Researcher: The target is an MmcQ/YjbR family DNA-binding protein from Negativicutes.

Target sequence: MFRHASNRKWFALIMNVKRTVLHKDGTPDLLDVMNLKIRPQEAEQLHHIPGIYPAYHMNHRLWISVVLDNSLADEAILALIKASYLLTE

Starting minibinder sequence: SEEEEAEADVETIISILSRLLGVPPRVFRKYPRRYRRYLRRLRRRGGGRRRRKRARIAMAIFILQALEEKKGEEEEEEEEEEEE

Co-folded model of the target and the binder:
Amino acid sequence: MFRHASNRKWFALIMNVKRTVLHKDGTPDLLDVMNLKIRPQEAEQLHHIPGIYPAYHMNHRLWISVVLDNSLADEAILALIKASYLLTE
Amino acid sequence: SEEEEAEADVETIISILSRLLGVPPRVFRKYPRRYRRYLRRLRRRGGGRRRRKRARIAMAIFILQALEEKKGEEEEEEEEEEEE
């Protein structure tokens, strides 16, 4: 869990979960996944991107789960991290 | 060549962060040596190349946090030059 030092709000959480947690027809293999905060108006648009899902165990309007594999480029993931960081400061 | 891979990963991450934040790459060259050690630990625990992506992303977040904190605490930079 990654938190701001100043206000202790977290902006990123990395965990290892079964693929089936993200969708029912997935295989039971383990994935590294990161939950990030988003703007609510961007949620539906983001869910259409391969490798991005409604957040595991969190409000789907405010959070996403990003799979940390080769589906998304580093730059795309880091842009989402920056956005979450700014939303939580 | 773990050191070469770690250096390549750090260079890639700095390049991306420089573009995203709109600052020159030299701003990020002050990152602590501990990030290289941390990256090596993550790789040993992470099951090889499969978890390299996770390690790179975690490294980037640590760099972002450290640099954002340092911009807010400029005075600390000059008083703690020594490695004790």

Modeller: Every structure and binding effect discussed here is predicted, and none has been measured.

Researcher: The first step mutates the binder's fourth helix with I61V and E69R. I61 packs against the target's F2, F11 and I81, while E69 only grazes its A5. What's the likely effect?

Modeller: Likely no real change in binding, so the starting design remains the reference. V61 meets the same hydrophobic residues and R69 stays peripheral, which suggests that the methyl group lost at 61 is dispensable.

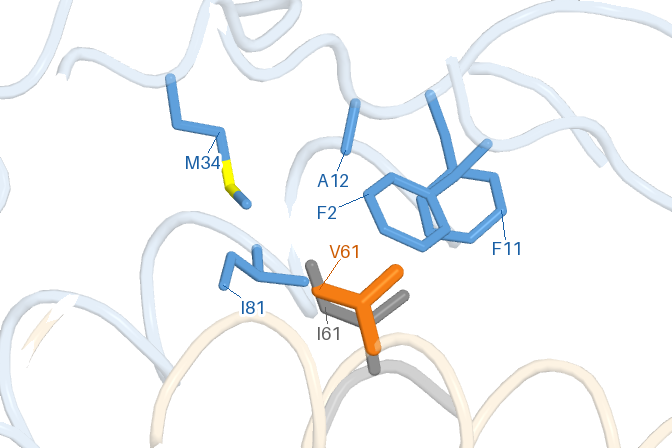
Binder mutation I61V near the target's F2, F11 and I81, with the old side chain gray, the new one orange and target residues blue. Here and below, any dashes link polar atoms that lie close in one sampled model; only those that persist from model to model count as bonds in the text.

Researcher: Next come R56L and Q65Y. R56 forms a salt bridge with the target's D74, and Q65 hydrogen-bonds to the target's R3 backbone and rests on F11. Where does this variant land?

Modeller: Far below the reference, by prediction. No reliable bound structure emerges, so the new contacts are unknown. Leucine cannot pair with a carboxylate, and tyrosine may fit poorly where glutamine reaches the backbone; either could matter.

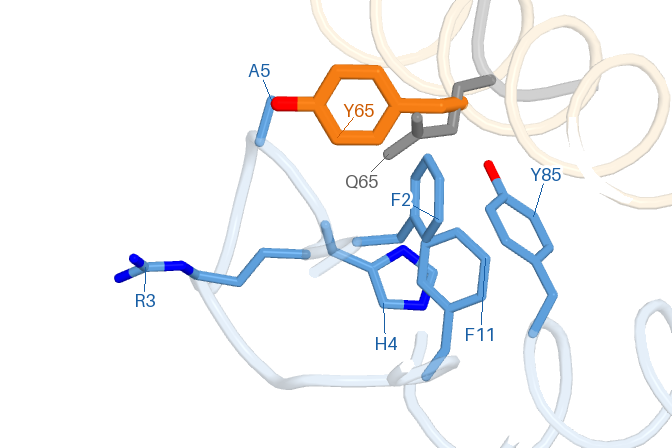
Q65Y beside the target's F2, R3, H4 and F11.

Researcher: Now R56L comes with L20M and K53Q. L20, in the first helix, packs on the target's L78 and A79 and makes a backbone hydrogen bond with K82. K53 lies against the target's L68 and D69, bonds to the D69 and L72 backbones, and shares D74 with R56. Does binding go down?

Modeller: Yes, it is predicted to drop. M20 keeps leucine's contacts, but Q53 shifts to the target's N70 and I77, and L56 merely packs on D74 and L78. The salt bridges to D74 vanish, as does binder R51's to the target's D32. Leaving that acidic patch poorly compensated is the likely cost.

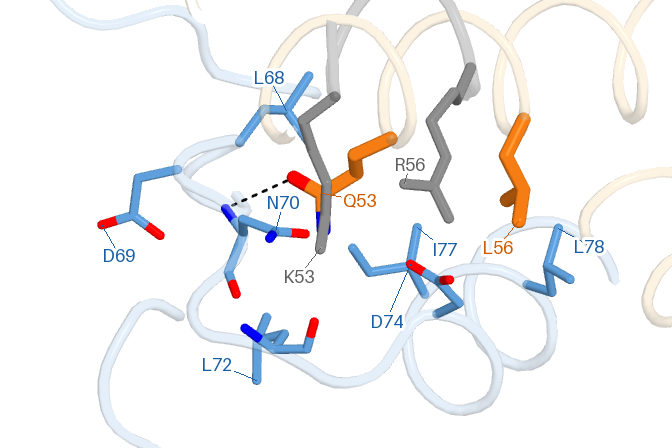
K53Q and R56L around the target's D69, N70, D74 and L78.

Researcher: Take R19E, R54T and A60G. R19 pairs with the target's E75, R54 pairs with its D32 while packing on I14 and L68, and A60 touches its L78. Gain, loss or wash?

Modeller: A predicted wash, so the reference stays. E19 loses contact and G60 hardly reaches L78, but T54 preserves arginine's packing and hydrogen-bonds to D32. The original salt bridges at 19 and 54 appear expendable.

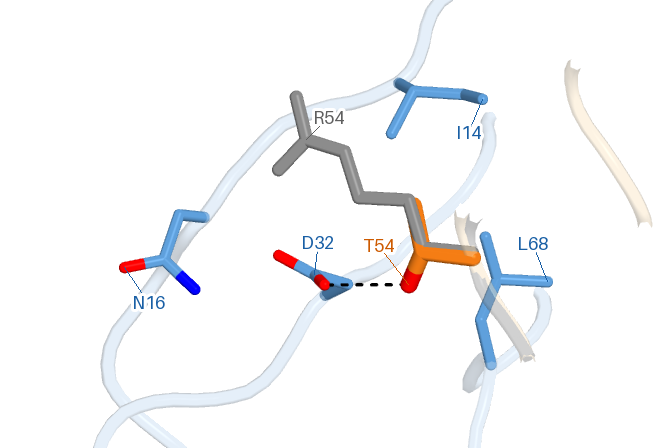
R54T next to the target's I14, D32 and L68.

Researcher: Should K53Y with I61F be considered a downgrade? K53 ties into the target's D74 and the loop before it, and I61 sits against its F2, F11 and I81.

Modeller: Yes, a large predicted downgrade, with no dependable placement on the target. Tyrosine lacks the charged amine that serves both carboxylate and backbone carbonyls, and phenylalanine may overfill the space at 61. The effects cannot be separated.

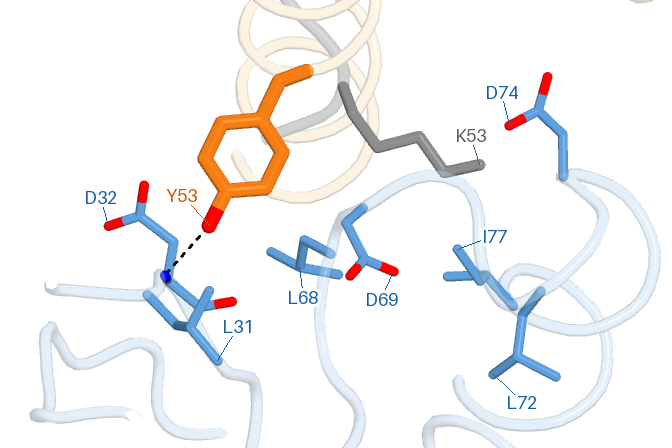
K53Y near the target's L68, D69, L72 and D74.

Researcher: What's the likely effect of L20M, R56L and Q65N? The original residues contact, respectively, the target's L78, A79 and K82, its D74, and its R3 and F11.

Modeller: Likely a large loss in binding, and the docking is too uncertain to interpret. Asparagine may be too short to reach the R3 backbone, while R56L again removes a charge partner for D74.

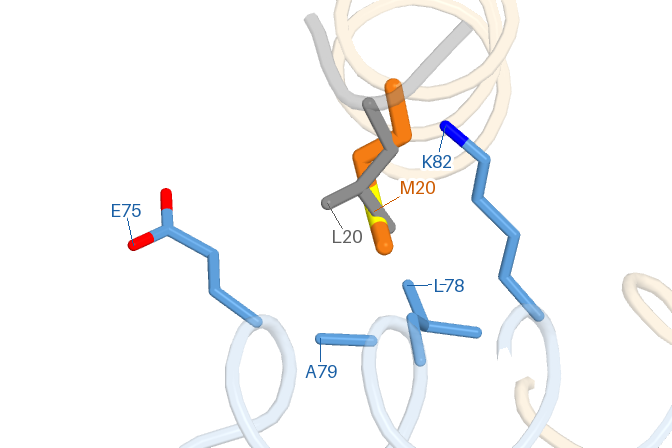
L20M by the target's L78, A79 and K82.

Researcher: The next step combines K30R, R54T and I61A. K30, in the second helix, has no stable target contact. R54 meets the target's I14, D32 and L68, and I61 its F2, F11 and I81. Where does it land?

Modeller: Above the reference in the predictions, and it becomes the new one. R30 stays clear of the target, T54 hydrogen-bonds to D32, and A61 touches only F2. Elsewhere, binder I13 and L17 reach the target's L78, and binder E68 bonds to the target's A5 backbone. A smaller residue at 61 may let the helices settle better, though no mutation is isolated.

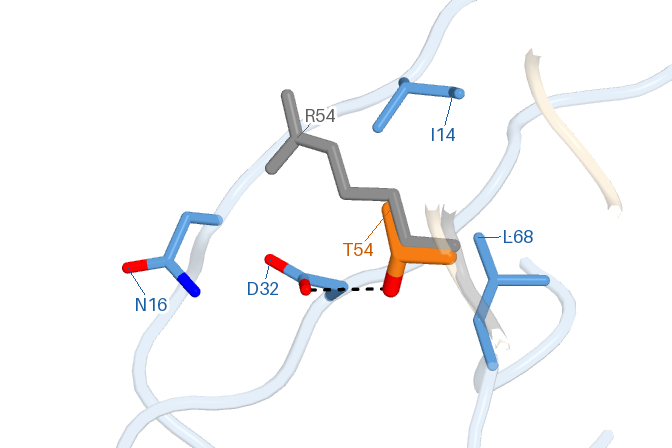
R54T among the target's I14, N16, D32 and L68.

Researcher: On that background, consider R19Y, L20E and A58L. R19 pairs with the target's E75, L20 covers its L78 and A79, and A58 brushes its F2 and I14. Does binding go down?

Modeller: Yes, predicted binding falls sharply. L58 packs on F2 and I14, and E20 gains a salt bridge with the target's K82, but Y19 makes no lasting contact. Binder residues 13, 17 and 20 all leave L78. I infer that the new contacts cannot repay that lost hydrophobic packing.

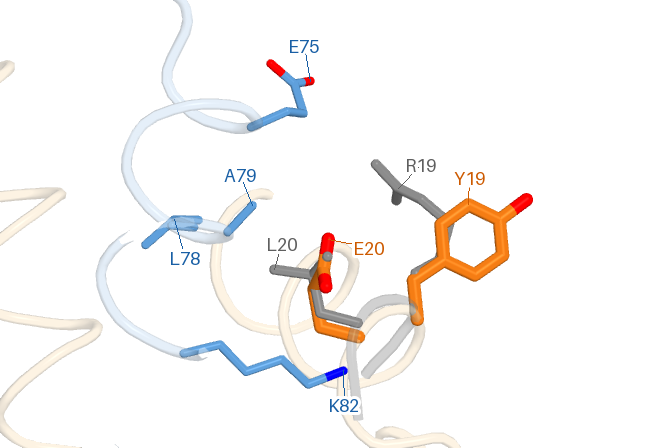
L20E and R19Y facing the target's E75, L78, A79 and K82.

Researcher: What about V10I, I13V and A60G? V10 is off the interface, while I13 and A60 both touch the target's L78. Gain, loss or wash?

Modeller: A predicted gain, and this variant takes over as the reference. Neither I10 nor V13 holds the target, G60 barely reaches L78, and binder L17 loses it too. The contacts don't explain the improvement.

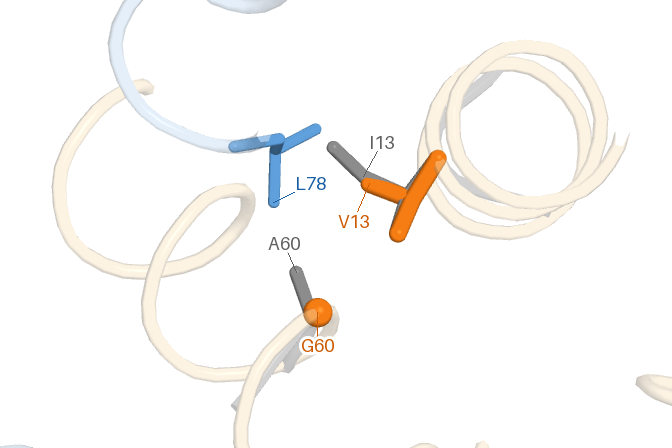
A60G and I13V near the target's L78.

Researcher: Is A58G with E77Y and E81Y a downgrade? A58 lightly touches the target's F2 and I14, and these glutamates, late in the fourth helix, have no steady partner.

Modeller: Yes, a severe one in the predictions, with no trustworthy complex. Glycine might weaken the main binding helix, and the tyrosines remove negative charge and add sticky surface, but that is conjecture.

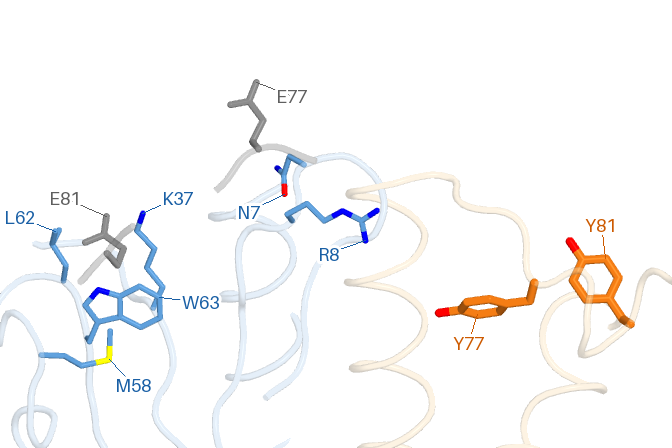
E81Y and E77Y, with the variant laid onto the earlier design's pose, near the target's N7, R8, K37 and W63.

Researcher: Next are K53T, I57Y and E84Y. K53 engages the target's D74 and adjoining loop, I57 nestles against its M34, L68, D74 and I77, and the terminal E84 is free. What's the likely effect?

Modeller: Likely a large loss in binding. T53 contacts only the target's N70. Y57 hydrogen-bonds to D74 but gives up M34, and Y84 stays free. Hydroxyl groups seem poor replacements for lysine's charge and reach, and the ring may not suit isoleucine's niche.

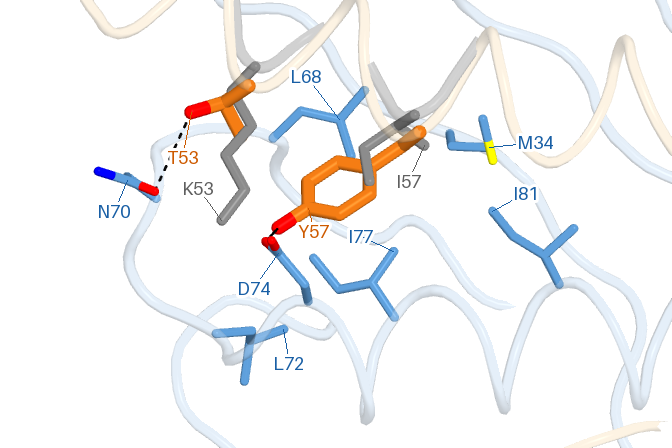
I57Y and K53T around the target's M34, L68, N70 and D74.

Researcher: Where does G72K with E84Q land? Neither G72, in the fourth helix, nor E84 has a steady target contact.

Modeller: Above the reference, as modelled, so both mutations carry forward. K72 packs on the target's A5 and hydrogen-bonds to its backbone, while Q84 stays unengaged. Lysine plausibly extends the grip on the target's N-terminal loop and favors a helix more than glycine does, although E84Q may contribute.

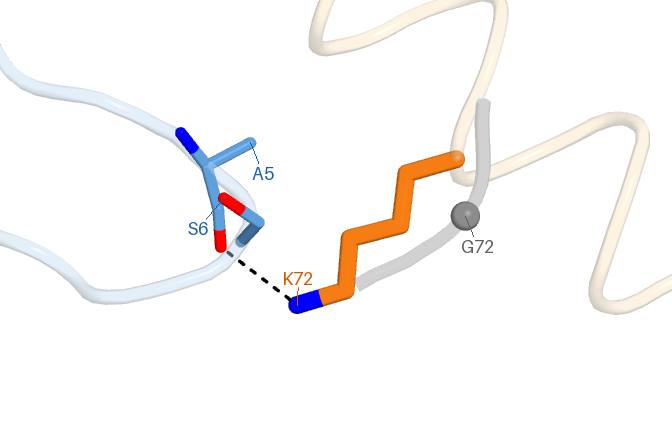
G72K beside the target's A5 and S6.

Researcher: Now L20E, F62W and Q65Y. L20 sits on the target's L78 and A79, F62 skims its F2, and Q65 packs on its F2 and F11 while bonding to the R3 backbone. Does binding go down?

Modeller: Yes, the predicted drop is steep. W62 packs on F2, but E20 only grazes the target's K82. Y65 lies on the target's H4 and F11 without the backbone bond, and binder E68 loses its bonds to H4 and A5. The rings may disturb this polar network, on top of the packing lost at 20.

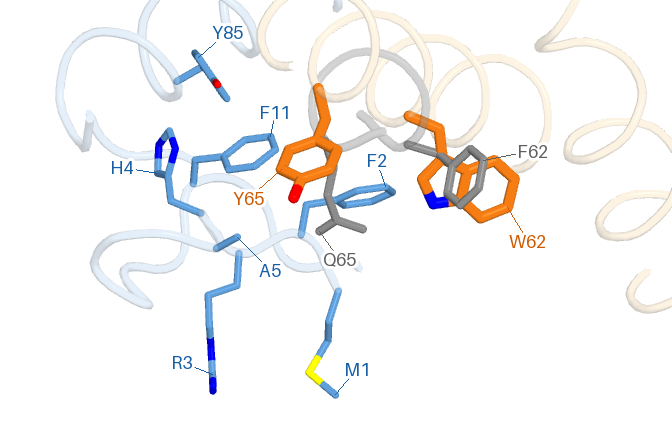
Q65Y and F62W against the target's F2, R3, H4 and F11.

Researcher: Consider L21Q, Y38K and E68K. L21 leans on the target's K82, and Y38, in the third helix, on its F2. E68 hydrogen-bonds to the target's H4, S6 and Y85 and to the A5 and S6 backbones. Gain, loss or wash?

Modeller: A heavy predicted loss. Q21 still touches K82, but K38 leaves F2. K68 bonds to H4 and S6, yet loses the backbone bonds and the bond to Y85. A carboxylate can accept hydrogen bonds from backbone amides and lysine cannot, which probably matters, as may uncovering F2.

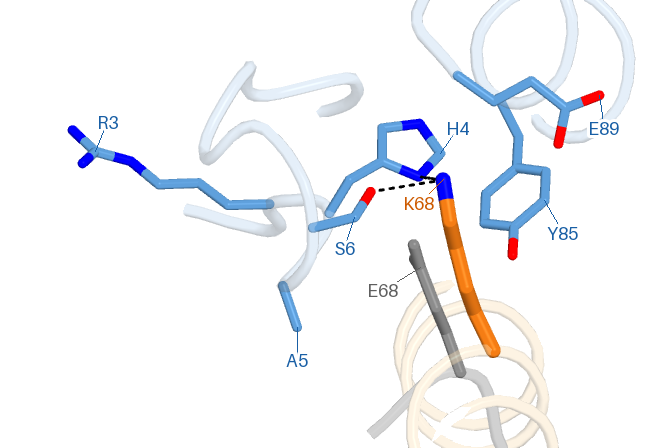
E68K near the target's H4, A5, S6 and Y85.

Researcher: Should D9S, V23T and G46A count as a downgrade? None of the original residues consistently touches the target.

Modeller: No, the prediction is essentially a lateral move, and the reference is unchanged. The replacements also stay off the target, and binder I16 slips away from the target's D74. These positions seem to tolerate modest changes.

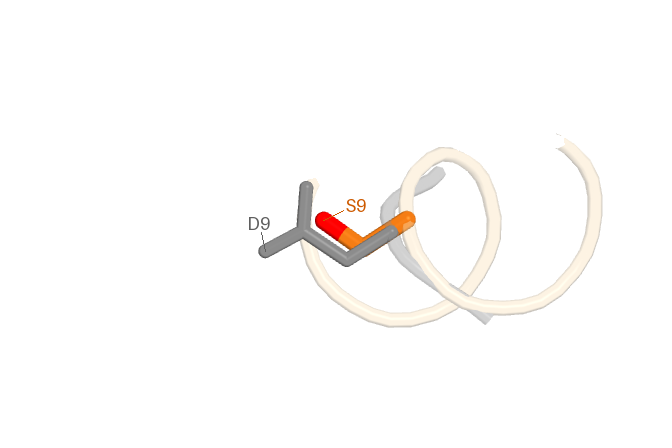
D9S, with no target residue close enough to be drawn.

Researcher: What's the likely effect of K53S, L64V and E68Y? K53 holds the target's D74 and the D69 and L72 backbones, L64 packs on its Y85, and E68 bonds to its N-terminal loop and Y85.

Modeller: Likely a loss in binding. S53 hardly reaches its loop, V64 packs on the target's I81 and Y85, and Y68 turns to its Y85 and L86. The extra packing apparently fails to replace polar anchors at both ends of the interface.

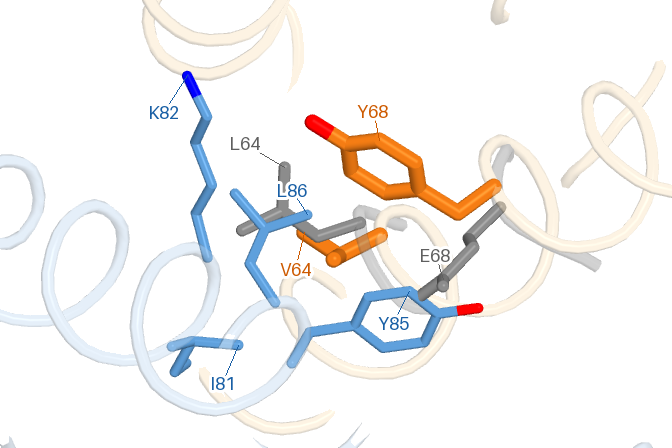
E68Y and L64V near the target's I81, Y85 and L86, with the old binder laid onto the new pose.

Researcher: Then L39F, T54S and A61V. L39 makes no steady contact, T54 packs on the target's I14 and L68 and bonds to its D32, and A61 touches its F2. Where does this land?

Modeller: Below the reference, by prediction. F39 stays off the target, and S54 keeps D32 but loses I14 and L68, presumably for want of threonine's methyl. V61 adds the target's F11, M34 and I81, yet binder E68 loses the target's H4. Valine looked as good as isoleucine earlier, so any cost here would be relative to alanine.

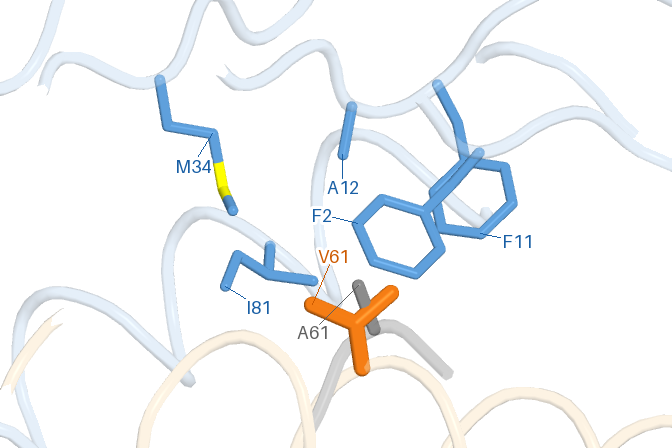
A61V among the target's F2, F11, M34 and I81.

Researcher: Take L20Q, R51N and A58Y. L20 packs on the target's L78 and A79, R51 pairs with its D32, and A58 is just within reach of its F2 and I14. Does binding go down?

Modeller: Yes, it is expected to fall a long way. Q20 keeps the packing and adds a bond to the target's E75 backbone, and Y58 packs on F2 and I14, but N51 loses D32. The missing salt bridge, a polar group on a hydrophobic patch, or crowding at 58 could each contribute.

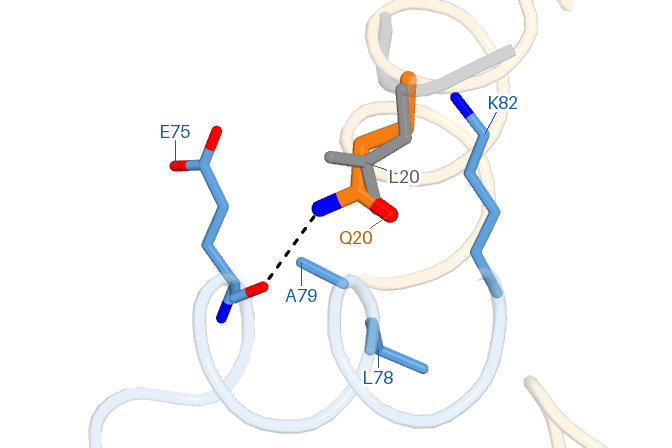
L20Q by the target's E75, L78, A79 and K82.

Researcher: And L20M, I57L and A61Y? L20 covers the target's L78 and A79, I57 meets its M34, L68, D74 and I77, and A61 its F2. Gain, loss or wash?

Modeller: A large predicted loss, without a credible binding arrangement. As with phenylalanine earlier, a ring at 61 may be too big, though the other mutations could share the blame.

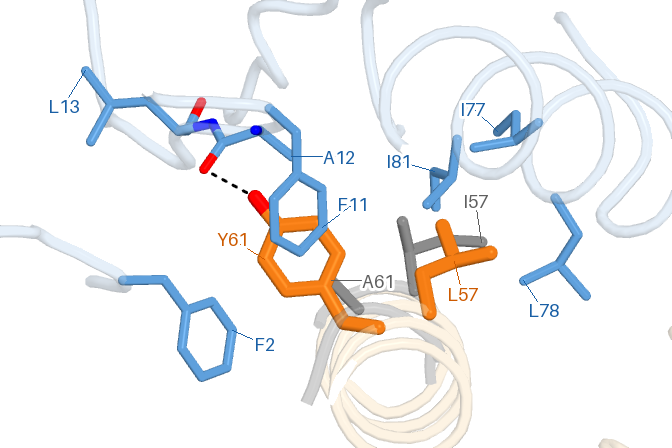
I57L and A61Y near the target's F2, F11, I77 and I81.

Researcher: Which design is best overall?

Modeller: The reference from the G72K and E84Q step, which also carries V10I, I13V, K30R, R54T, A60G and I61A. It is predicted to bind far better than the start, with a confidently modelled interface.

Final sequence: SEEEEAEADIETVISILSRLLGVPPRVFRRYPRRYRRYLRRLRRRGGGRRRRKTARIAMGAFILQALEEKKKEEEEEEEEEEEQ

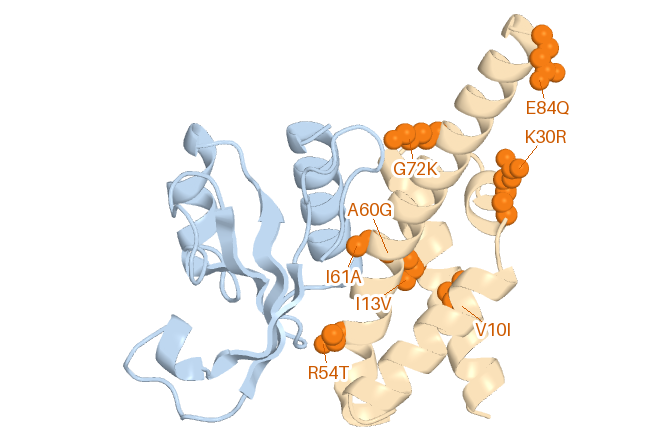
The final complex, with the target pale blue, the binder pale orange and side chains that differ from the start as orange spheres.

Researcher: So what does this target want from a binder?

Modeller: The predictions favor a long helix with polar anchors at both ends of the interface, though mutations came in groups and individual roles are inferred. At the target's acidic patch, they favor binder K53 and R56 for D74, with K53 also reaching the loop backbone, and R51 for D32. Threonine suffices at 54, offering both a hydroxyl and a methyl. At the target's N-terminal loop, they favor backbone hydrogen bonds from binder Q65, E68 and K72.

Between those anchors, they favor modest hydrophobic side chains: binder I57 against the target's M34 and I77, alanines at 58 and 61, and L64 on the target's Y85. From neighboring helices, binder I16 and L20 cover the target's L78, and Y38 covers its F2.

The changes to avoid are those that recur in designs predicted to bind worse: losing the positive charge at 53 or 56, replacing L20, Q65 or E68, and putting bulky residues at 58 or 61. Extra packing repeatedly fails to rescue designs that give up their polar anchors.